# A nanobody on the surface of a polyketide cyclase

The surface we looked at belongs to a polyketide cyclase from Corynebacterium, possibly just one domain of it. It is a patchwork of helices, loops and a little strand, where aromatic and aliphatic side chains sit among polar and acidic ones. Our binder was a 124-residue nanobody. Nothing here rests on a binding measurement, since every structure and every effect is a prediction.

Here is the target: MNPTMPITRRVIRDNSAVVSQHLSAQYPLSAAQLFDYLTSPEHLKNWLGKVNRDEFIYEIENNAQGRIESCKDHSFLITWELDGVVSFLNVEITEISEGVAQLAAGFSTDAKDIKEHSDEKYGSGATGVGWDLSLLSLRRYVSGVAEEPSQQEYAAFVADSAHAWGEADQASGVDPETTRKQSENTRRFYLGTEE

And here is the starting nanobody: QVQLVESGGGLVQAGGSLKVSCAASGRSISTYVVAWFRQAPGKEREFVSGIFPAGGTKYADSVKGRFTISRDNTKNTVSLQMDSLKPEDTAVYYCAAWKPSPFSTPERQDLLYWGQGTQVTVSS

Predicted starting complex, target first:
């Protein structure tokens, strides 16, 4: 079992009222296959959660719900509505080479909502570690891996993920001492080791 | 998608011990936070103990040192060993599970998977 997964991460904070997290990863699938894994409830239930949807709306059981703004050409744009916060998730899938596709996701949230919920303490890792874990779950599902990560593998992945989101925050202009504290807080949150 | 069933409740004398278990089906809970809550008659449901995917544990102050939470991912179960039981520990004990997220909190009951509960009664 290999918990390592190459993920490219970027945070944009351009004096806008919106904070955006961008992530990409590659999968050993055609673009059409990967799109099916991301949009079909029969696949989604095995790596993300049980989804009820139609053409216009979706609901993930015990998780987010929202509107489907577009879903075509191996891409989609949805709202991500959870805990009274409305975010946007844009996904684009492109074929890199025969049988290899890139998933590129952009997750955008009003900066005001982020400040009220988590950003000061955790930074972009608050949601970013969750997205990274979802990408790992998808990778394992499409690769036919039935067993879950060990506790040690999970802890290592969370630690690497939290650190990487802190680096992305720093690259977006956040003070290094702040990002260091935020990354450690995020790691401790996900591992259940907060004091 | 995740179904939780508690077992092991019962009647026990003060100072005694009891172990309650939470068995999960439908999906592995190894990447979930699993927690025990309890609700005494006329009171709100309160957090008792939780265990995180990597093994981190949390305890309410009222049970620290007396209760021990553990998980066995090979059996897809989480257990709560309750020692030195007091009459005030009498309650229905509920198991709950959720994925860790700052946007998902234990107080959002519609966002957690819940078991049906098991009664623990501590007599004096």
């Amino acid at each position: 079992m290999n918990p390592t997964m190459p993920i490219t991460r970027r945070v944009i904070r351009d004096n806008s009222a919106v904070v955006s997290q961008h992530l990409s990863a590659q999968y050993p699938l055609s673009a059409a296959q990967l799109f099916d894994y991301l949009t079909s409830p029969e696949h989604l239930k095995n790596w993300l959660g049980k989804v009820n949807r139609d053409e216009f709306i979706y609901e993930i059981e015990n998780n987010a719900q929202g509107r489907i703004e577009s879903c075509k050409d191996h891409s989609f744009l949805i709202t991500w509505e959870l805990d009274g916060v409305v975010s946007f998730l844009n996904v684009e899938i492109t074929e890199i080479s025969e049988g290899v596709a890139q998933l590129a996701a952009g997750f955008s949230t009003d900066a005001k909502d982020i400040k009220e919920h988590s950003d000061e303490k955790y930074g972009s890792g608050a949601t970013g570690v969750g997205w990274d874990l979802s990408l790992l779950s998808l990778r394992r599902y499409v690769s036919g891996v039935a067993e879950e990560p060990s506790q040690q593998e999970y802890a290592a992945f969370v630690a690497d993920s939290a650190h990487a989101w802190g680096e992305a925050d720093q690259a977006s202009g956040v003070d290094p001492e702040t990002t260091r504290k935020q990354s450690e807080n995020t790691r401790r949150f996900y591992l259940g080791t907060e004091e | 998608q995740v179904q939780l069933v508690e077992s092991g409740g019962g009647l026990v004398q003060a100072g005694g011990s009891l172990k309650v278990s939470c068995a999960a089906s439908g999906r592995s809970i190894s990447t979930y936070v699993v927690a025990w809550f309890r609700q005494a008659p006329g009171k709100e449901r309160e957090f008792v103990s939780g265990i995180f995917p990597a093994g981190g544990t949390k305890y309410a102050d009222s049970v620290k040192g007396r209760f021990t939470i553990s998980r066995d991912n090979t059996k897809n179960t989480v257990s709560l060993q309750m020692d030195s039981l007091k009459p005030e520990d009498t309650a229905v004990y509920y198991c709950a599970a959720w994925k860790p997220s700052p946007f998902s909190t234990p107080e959002r009951q519609d966002l957690l998977y819940w078991g049906q509960g098991t009664q623990v009664t501590v007599s004096s």

Numbering runs sequentially along each chain, with no antibody scheme. At each step, a script made substitutions in the current lead, the best design up to that point.

## 1. Pro53Leu + Phe103Leu

We began in two binding loops at once. Pro53, in CDR2, rested against the target's Tyr154, while Phe103, in CDR3, lay on its His117 and Thr127.

Introducing Pro53Leu + Phe103Leu was predicted to lower binding sharply. The variant could not be placed reliably on the target. Losing proline's rigidity or the flat aromatic ring may have been responsible, but we could not separate the two.

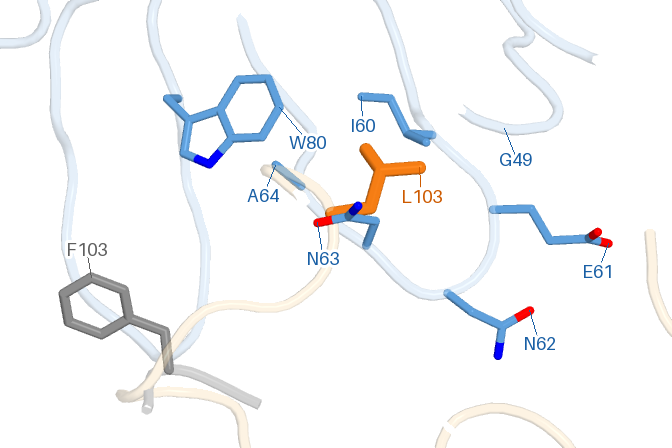
Phe103Leu, with the variant overlaid on the earlier pose near target Gly49, Glu61, Asn62 and Trp80; the old side chain is gray, the new one orange and the target's residues blue. In every panel, a dashed line is a polar contact in that particular model; the text counts only contacts that most of the models share.

## 2. Leu111Thr

Further along CDR3, Leu111 leaned on the target's Leu82, a strand residue.

Introduce Leu111Thr, and what you got was a steep decline in predicted binding. The threonine found no lasting partner on the target. Being shorter, more polar and branched close to the backbone, it probably could not reproduce leucine's fit.

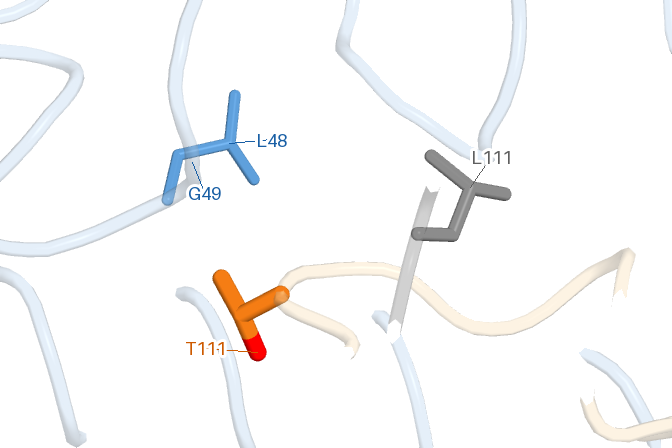
Leu111Thr near target Leu48 and Gly49, with the old binder overlaid on the new pose.

## 3. Ser101Ala

Ser101, also in CDR3, only grazed the target's Phe189 and Tyr190.

Ser101Ala was likely a major setback for binding, and no dependable pose emerged. Such faint contacts don't explain that. Perhaps the serine hydroxyl helped hold the loop in shape.

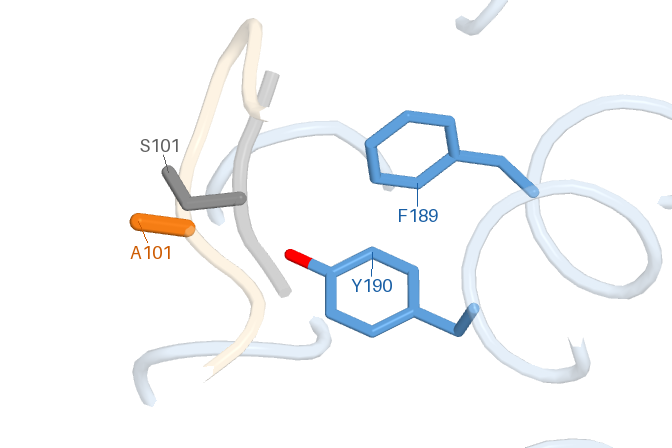
Ser101Ala beside target Phe189 and Tyr190, with the variant overlaid on the earlier pose.

## 4. Lys58Leu + Leu112Tyr

Lys58, in CDR2, lay against the target's Gly192 and hydrogen-bonded to the backbone of its Glu194. Leu112, in CDR3, used its own backbone to bond to target Asn62.

Against the current lead, still our starting design, the Lys58Leu + Leu112Tyr variant lost heavily on predicted affinity. Its position on the target was uncertain. Leucine cannot replace lysine's side-chain hydrogen bond, and tyrosine might have crowded CDR3, so either could have mattered.

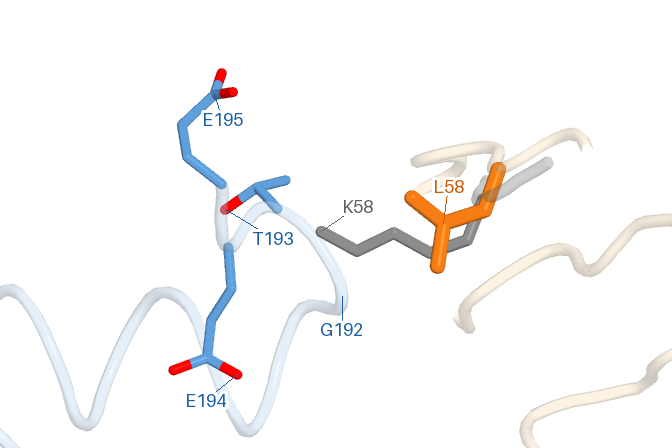
Lys58Leu beside target Gly192, Thr193, Glu194 and Glu195.

## 5. Tyr32Phe + Phe103Tyr

Here one ring gave up a hydroxyl and another acquired one. Tyr32, in CDR1, had no persistent contact with the target, and Phe103 sat on target His117 and Thr127.

With Tyr32Phe + Phe103Tyr, predicted binding improved, and this became the current lead. Phe32 stayed clear of the target, while Tyr103 kept the old partners and added target Ala126. Elsewhere, the binder's Asp110 met target Asn63, and its Leu111 formed a main-chain hydrogen bond with target Asn62. CDR3 may have seated better, though we could not credit either substitution alone.

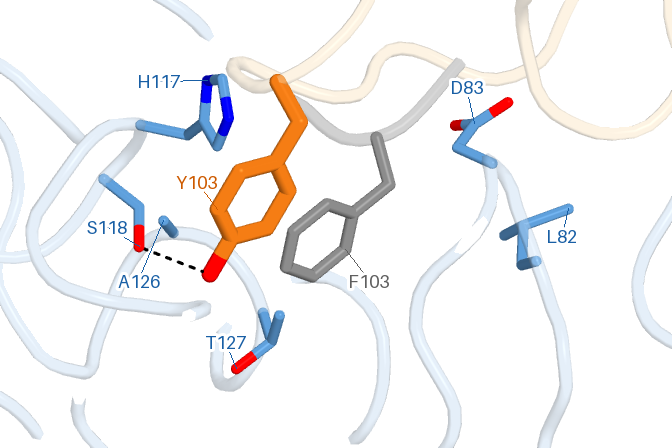
Phe103Tyr among target Leu82, Asp83, His117, Ala126 and Thr127.

## 6. Phe52Tyr

Next, the same hydroxyl went onto Phe52 in CDR2, which covered the target's Leu191 and Gly192.

Introducing Phe52Tyr was expected to lower binding. The tyrosine touched the same residues, so the contacts offered no clear explanation. Possibly its hydroxyl lost access to water without finding a hydrogen bond in return.

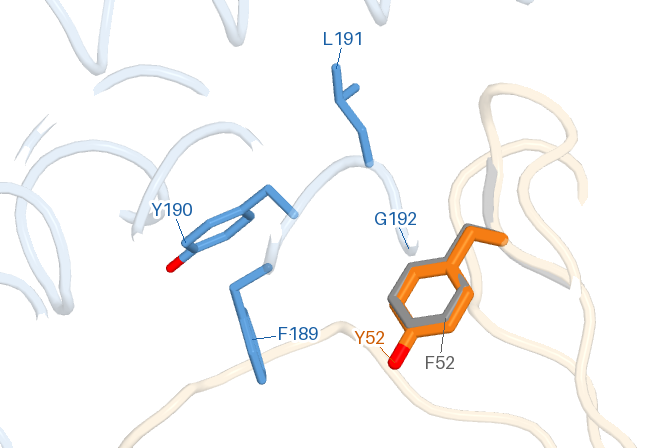
Phe52Tyr beside target Phe189, Tyr190, Leu191 and Gly192.

## 7. Ser28Arg

In CDR1, Ser28 touched Glu148 on a target loop.

Introduce Ser28Arg, and you got a decline in computed binding. Arginine still touched the glutamate, but no salt bridge appeared. A long, flexible side chain may have paid a price for being confined there, and a nearby opposite charge did not guarantee a reward.

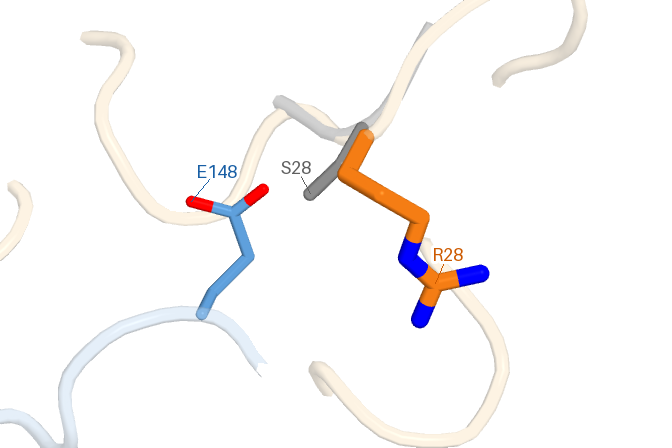
Ser28Arg next to target Glu148.

## 8. Pro100Thr

Back in CDR3, Pro100 nestled against the target's helical pair Phe189 and Tyr190.

Pro100Thr was likely a severe setback for binding. Threonine kept Tyr190 but let go of Phe189. Proline both stacks well on aromatic rings and restrains the backbone, and a small polar residue probably served neither purpose.

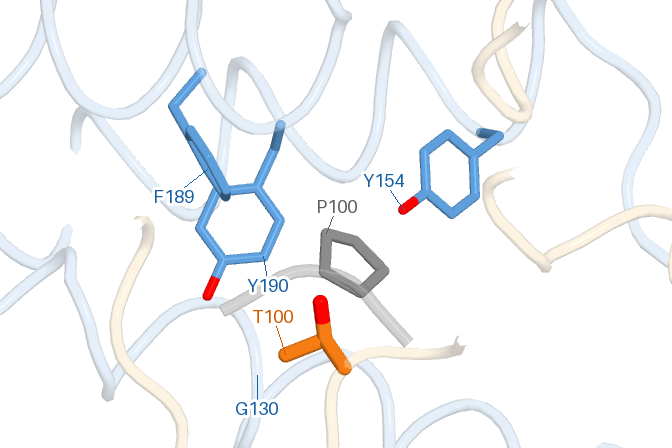
Pro100Thr with target Gly130, Tyr154, Phe189 and Tyr190.

## 9. Pro53Arg + Ser101Tyr

Both positions received larger residues. Pro53 had rested on target Tyr154, and Ser101 had just brushed target Phe189.

Against the current lead, the Pro53Arg + Ser101Tyr variant lost badly on modelled affinity. Arg53 stayed on Tyr154, and Tyr101 reached target Gly130. New contacts appeared, including a bond from the binder's Gly55 backbone to target Gln151. But the binder's Thr31 left Tyr154, and the contacts that its Asp110 and Leu111 had gained in step 5 vanished. The added bulk, at one site or both, may have rearranged the interface.

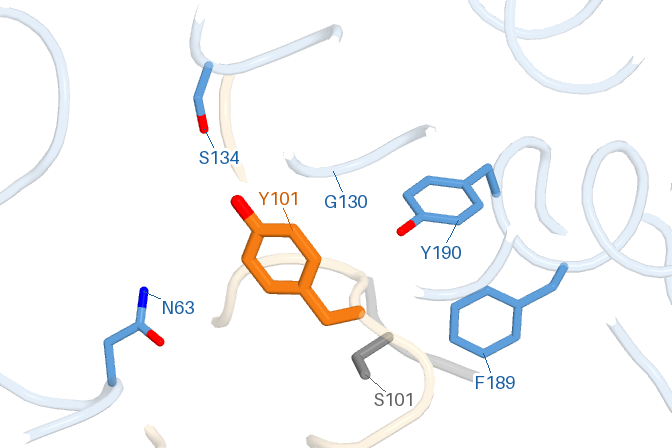
Ser101Tyr with target Asn63, Gly130, Ser134, Phe189 and Tyr190.

## 10. Gly56Ser

Gly56, in CDR2, made only glancing contact with the target's Leu191 and Gly192.

With Gly56Ser, computed binding improved, and we carried it forward in the current lead alongside Phe32 and Tyr103. The serine lay against Gly192 and hydrogen-bonded to its backbone. The binder's Lys58 traded its packing on Gly192 for a hydrogen bond there too. Farther away, binder Thr31 gained target Pro149, while binder Asp110 left target Asn63. A small hydroxyl-bearing side chain seemed well suited to this accessible stretch of backbone.

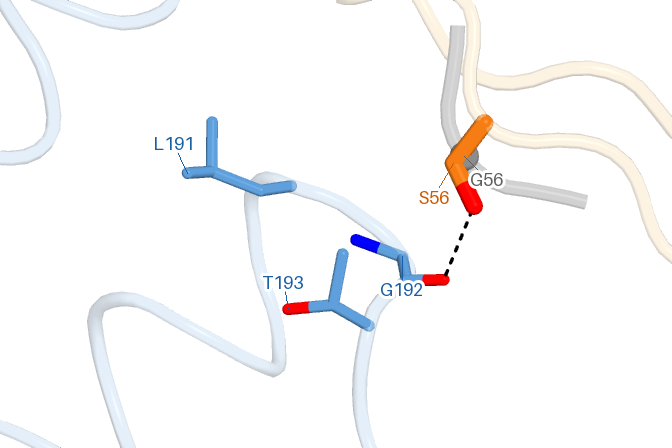
Gly56Ser beside target Leu191, Gly192 and Thr193.

## 11. Arg27Lys + Ala54Leu

Arg27, in CDR1, skimmed the target's Trp47, Leu48 and Gly49. Ala54, in CDR2, lightly touched its Gln151, Tyr154, Ala155 and Leu191.

Introducing Arg27Lys + Ala54Leu was predicted to lower binding greatly, and it left no trustworthy pose. Leucine may have been too large for alanine's space, or arginine may have done something that lysine could not. The pair did not tell us which.

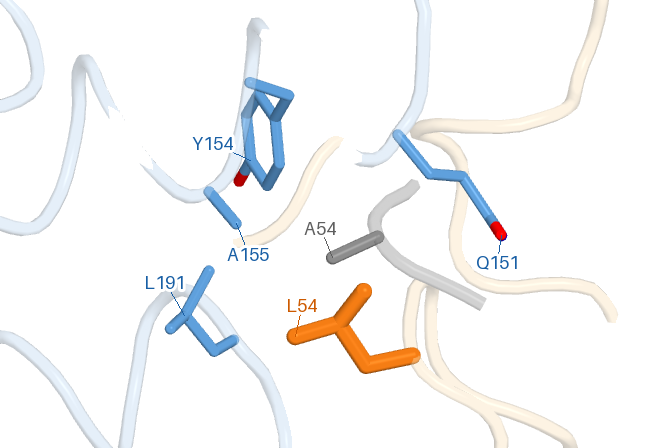
Ala54Leu among target Gln151, Tyr154, Ala155 and Leu191.

## 12. Pro100Leu + Leu111Ile

Both substitutions fell in CDR3, where Pro100 sat on target Phe189 and Tyr190, and Leu111 bonded backbone to backbone with target Asn62.

Introduce Pro100Leu + Leu111Ile, and the result was a decline in predicted binding. Leu100 kept both aromatic partners, but Ile111 hardly reached Asn62, and the pose moved. The binder's Pro102 slid off target Tyr122, Ala126 and Phe189 and onto Gly130 and Trp131. Isoleucine branches near the backbone, like the threonine of step 2, so that shape, the missing proline or both may have altered the loop.

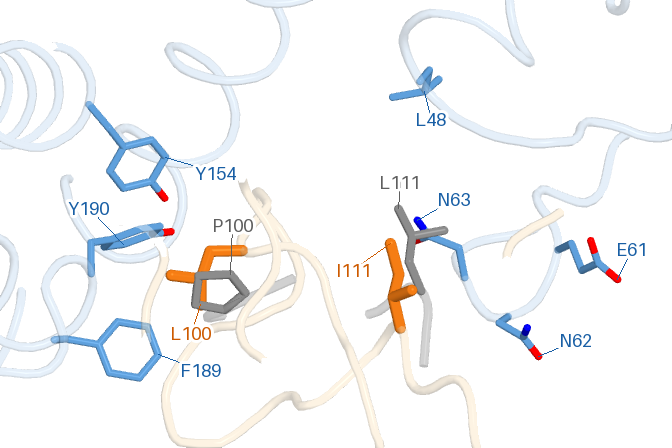
Pro100Leu + Leu111Ile with target Glu61, Asn62, Asn63, Phe189 and Tyr190.

## 13. Pro102Leu

Pro102, in CDR3, was tucked among the target's Tyr122, Ala126, Phe189 and Tyr190.

Pro102Leu was likely a large setback for binding. Leucine lost Tyr190, and the effects spread: binder Pro100 left target Phe189, binder Arg108 left target Leu82, and framework Gln1 left target Lys50. This aromatic hollow apparently needed proline's compact, rigid shape as well as its nonpolar character.

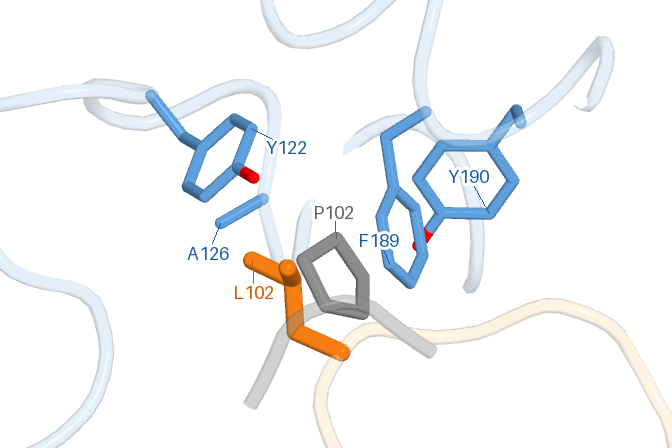
Pro102Leu among target Tyr122, Ala126, Phe189 and Tyr190.

## 14. Gly55Ser

Gly55, in CDR2, only just reached the target's Gln151.

Against the current lead, the Gly55Ser variant lost by a wide margin on predicted affinity. Serine did hydrogen-bond to Gln151, but binder Ser30 came off target Glu148 and binder Arg108 stopped packing on target Leu82. Glycine may have allowed a turn that serine strained. The same chemistry had helped next door, so a new hydrogen bond was not enough on its own.

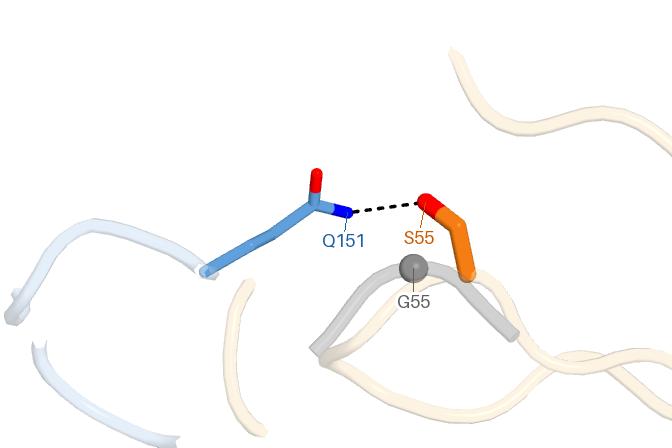
Gly55Ser next to target Gln151.

## 15. Phe52Ile + Pro102Thr

Phe52 covered target Leu191 and Gly192, and Pro102 occupied the hollow lined by target Tyr122, Ala126, Phe189 and Tyr190.

With Phe52Ile + Pro102Thr, predicted binding weakened drastically, and no convincing pose was found. Each position had already resisted a different substitution on its own, so losing either ring could have contributed.

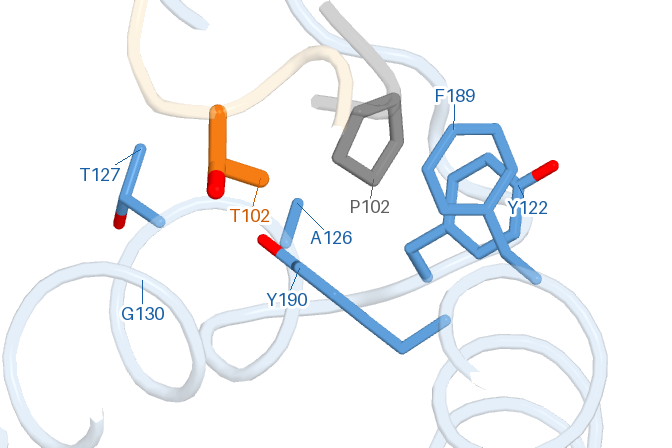
Pro102Thr near target Tyr122, Ala126, Phe189 and Tyr190, with the variant overlaid on the earlier pose.

## 16. Ser56Phe

Ser56, in CDR2, touched the target's Gly192 and hydrogen-bonded to its backbone.

Introducing Ser56Phe was expected to lower binding. The ring settled on target Leu191 and Thr193, but serine's bond was gone, as were those from binder Lys58 to the backbone of target Gly192 and Glu194. Some extra packing elsewhere apparently could not make up for that polar network.

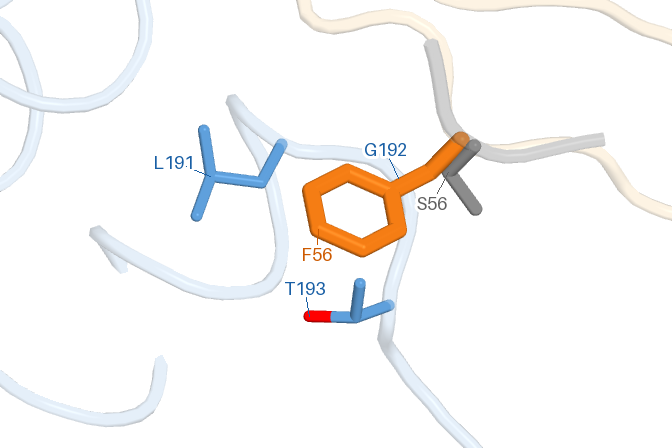
Ser56Phe beside target Leu191, Gly192 and Thr193.

## What this target wants

The best design came from step 10 and carried Tyr32Phe + Gly56Ser + Phe103Tyr. It was predicted to bind far better than the start, with a confidently modelled interface.

Here is its sequence: QVQLVESGGGLVQAGGSLKVSCAASGRSISTFVVAWFRQAPGKEREFVSGIFPAGSTKYADSVKGRFTISRDNTKNTVSLQMDSLKPEDTAVYYCAAWKPSPYSTPERQDLLYWGQGTQVTVSS

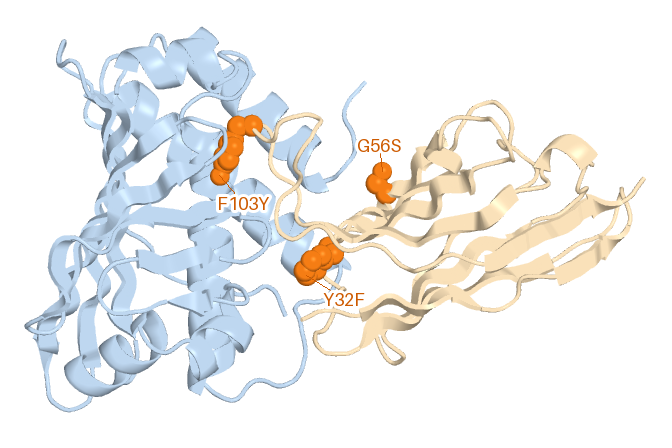
The whole final complex, with the target pale blue, the binder pale orange and the side chains that differ from the start as orange spheres.

In CDR3, the predictions favored prolines at 100 and 102 against the target's Phe189 and Tyr190, with serine between them. They favored tyrosine at 103, over target Ala126 and Thr127, though it was only tested together with Phe32. Leucine was preferred at 111, whose backbone joined that of Leu112 in bonding to target Asn62. The binder's Arg108 formed a salt bridge with target Asp83, but was never varied.

In CDR2, they favored phenylalanine at 52 on target Leu191 and Gly192, and glycine at 55. Ser56 and Lys58 supplied hydrogen bonds to the backbone of the target's Gly192 to Glu194 loop. Pro53, on target Tyr154, and Ala54 were worth keeping too, although they, like Lys58, were only changed in pairs. In CDR1, serine at 28 suited target Glu148 better than arginine did.

The predictions argued against replacing the CDR3 prolines, adding bulk at 28 or 56, or giving up a well-fitting loop residue for the sake of a new contact. They favored small additions that left the loops' shapes intact.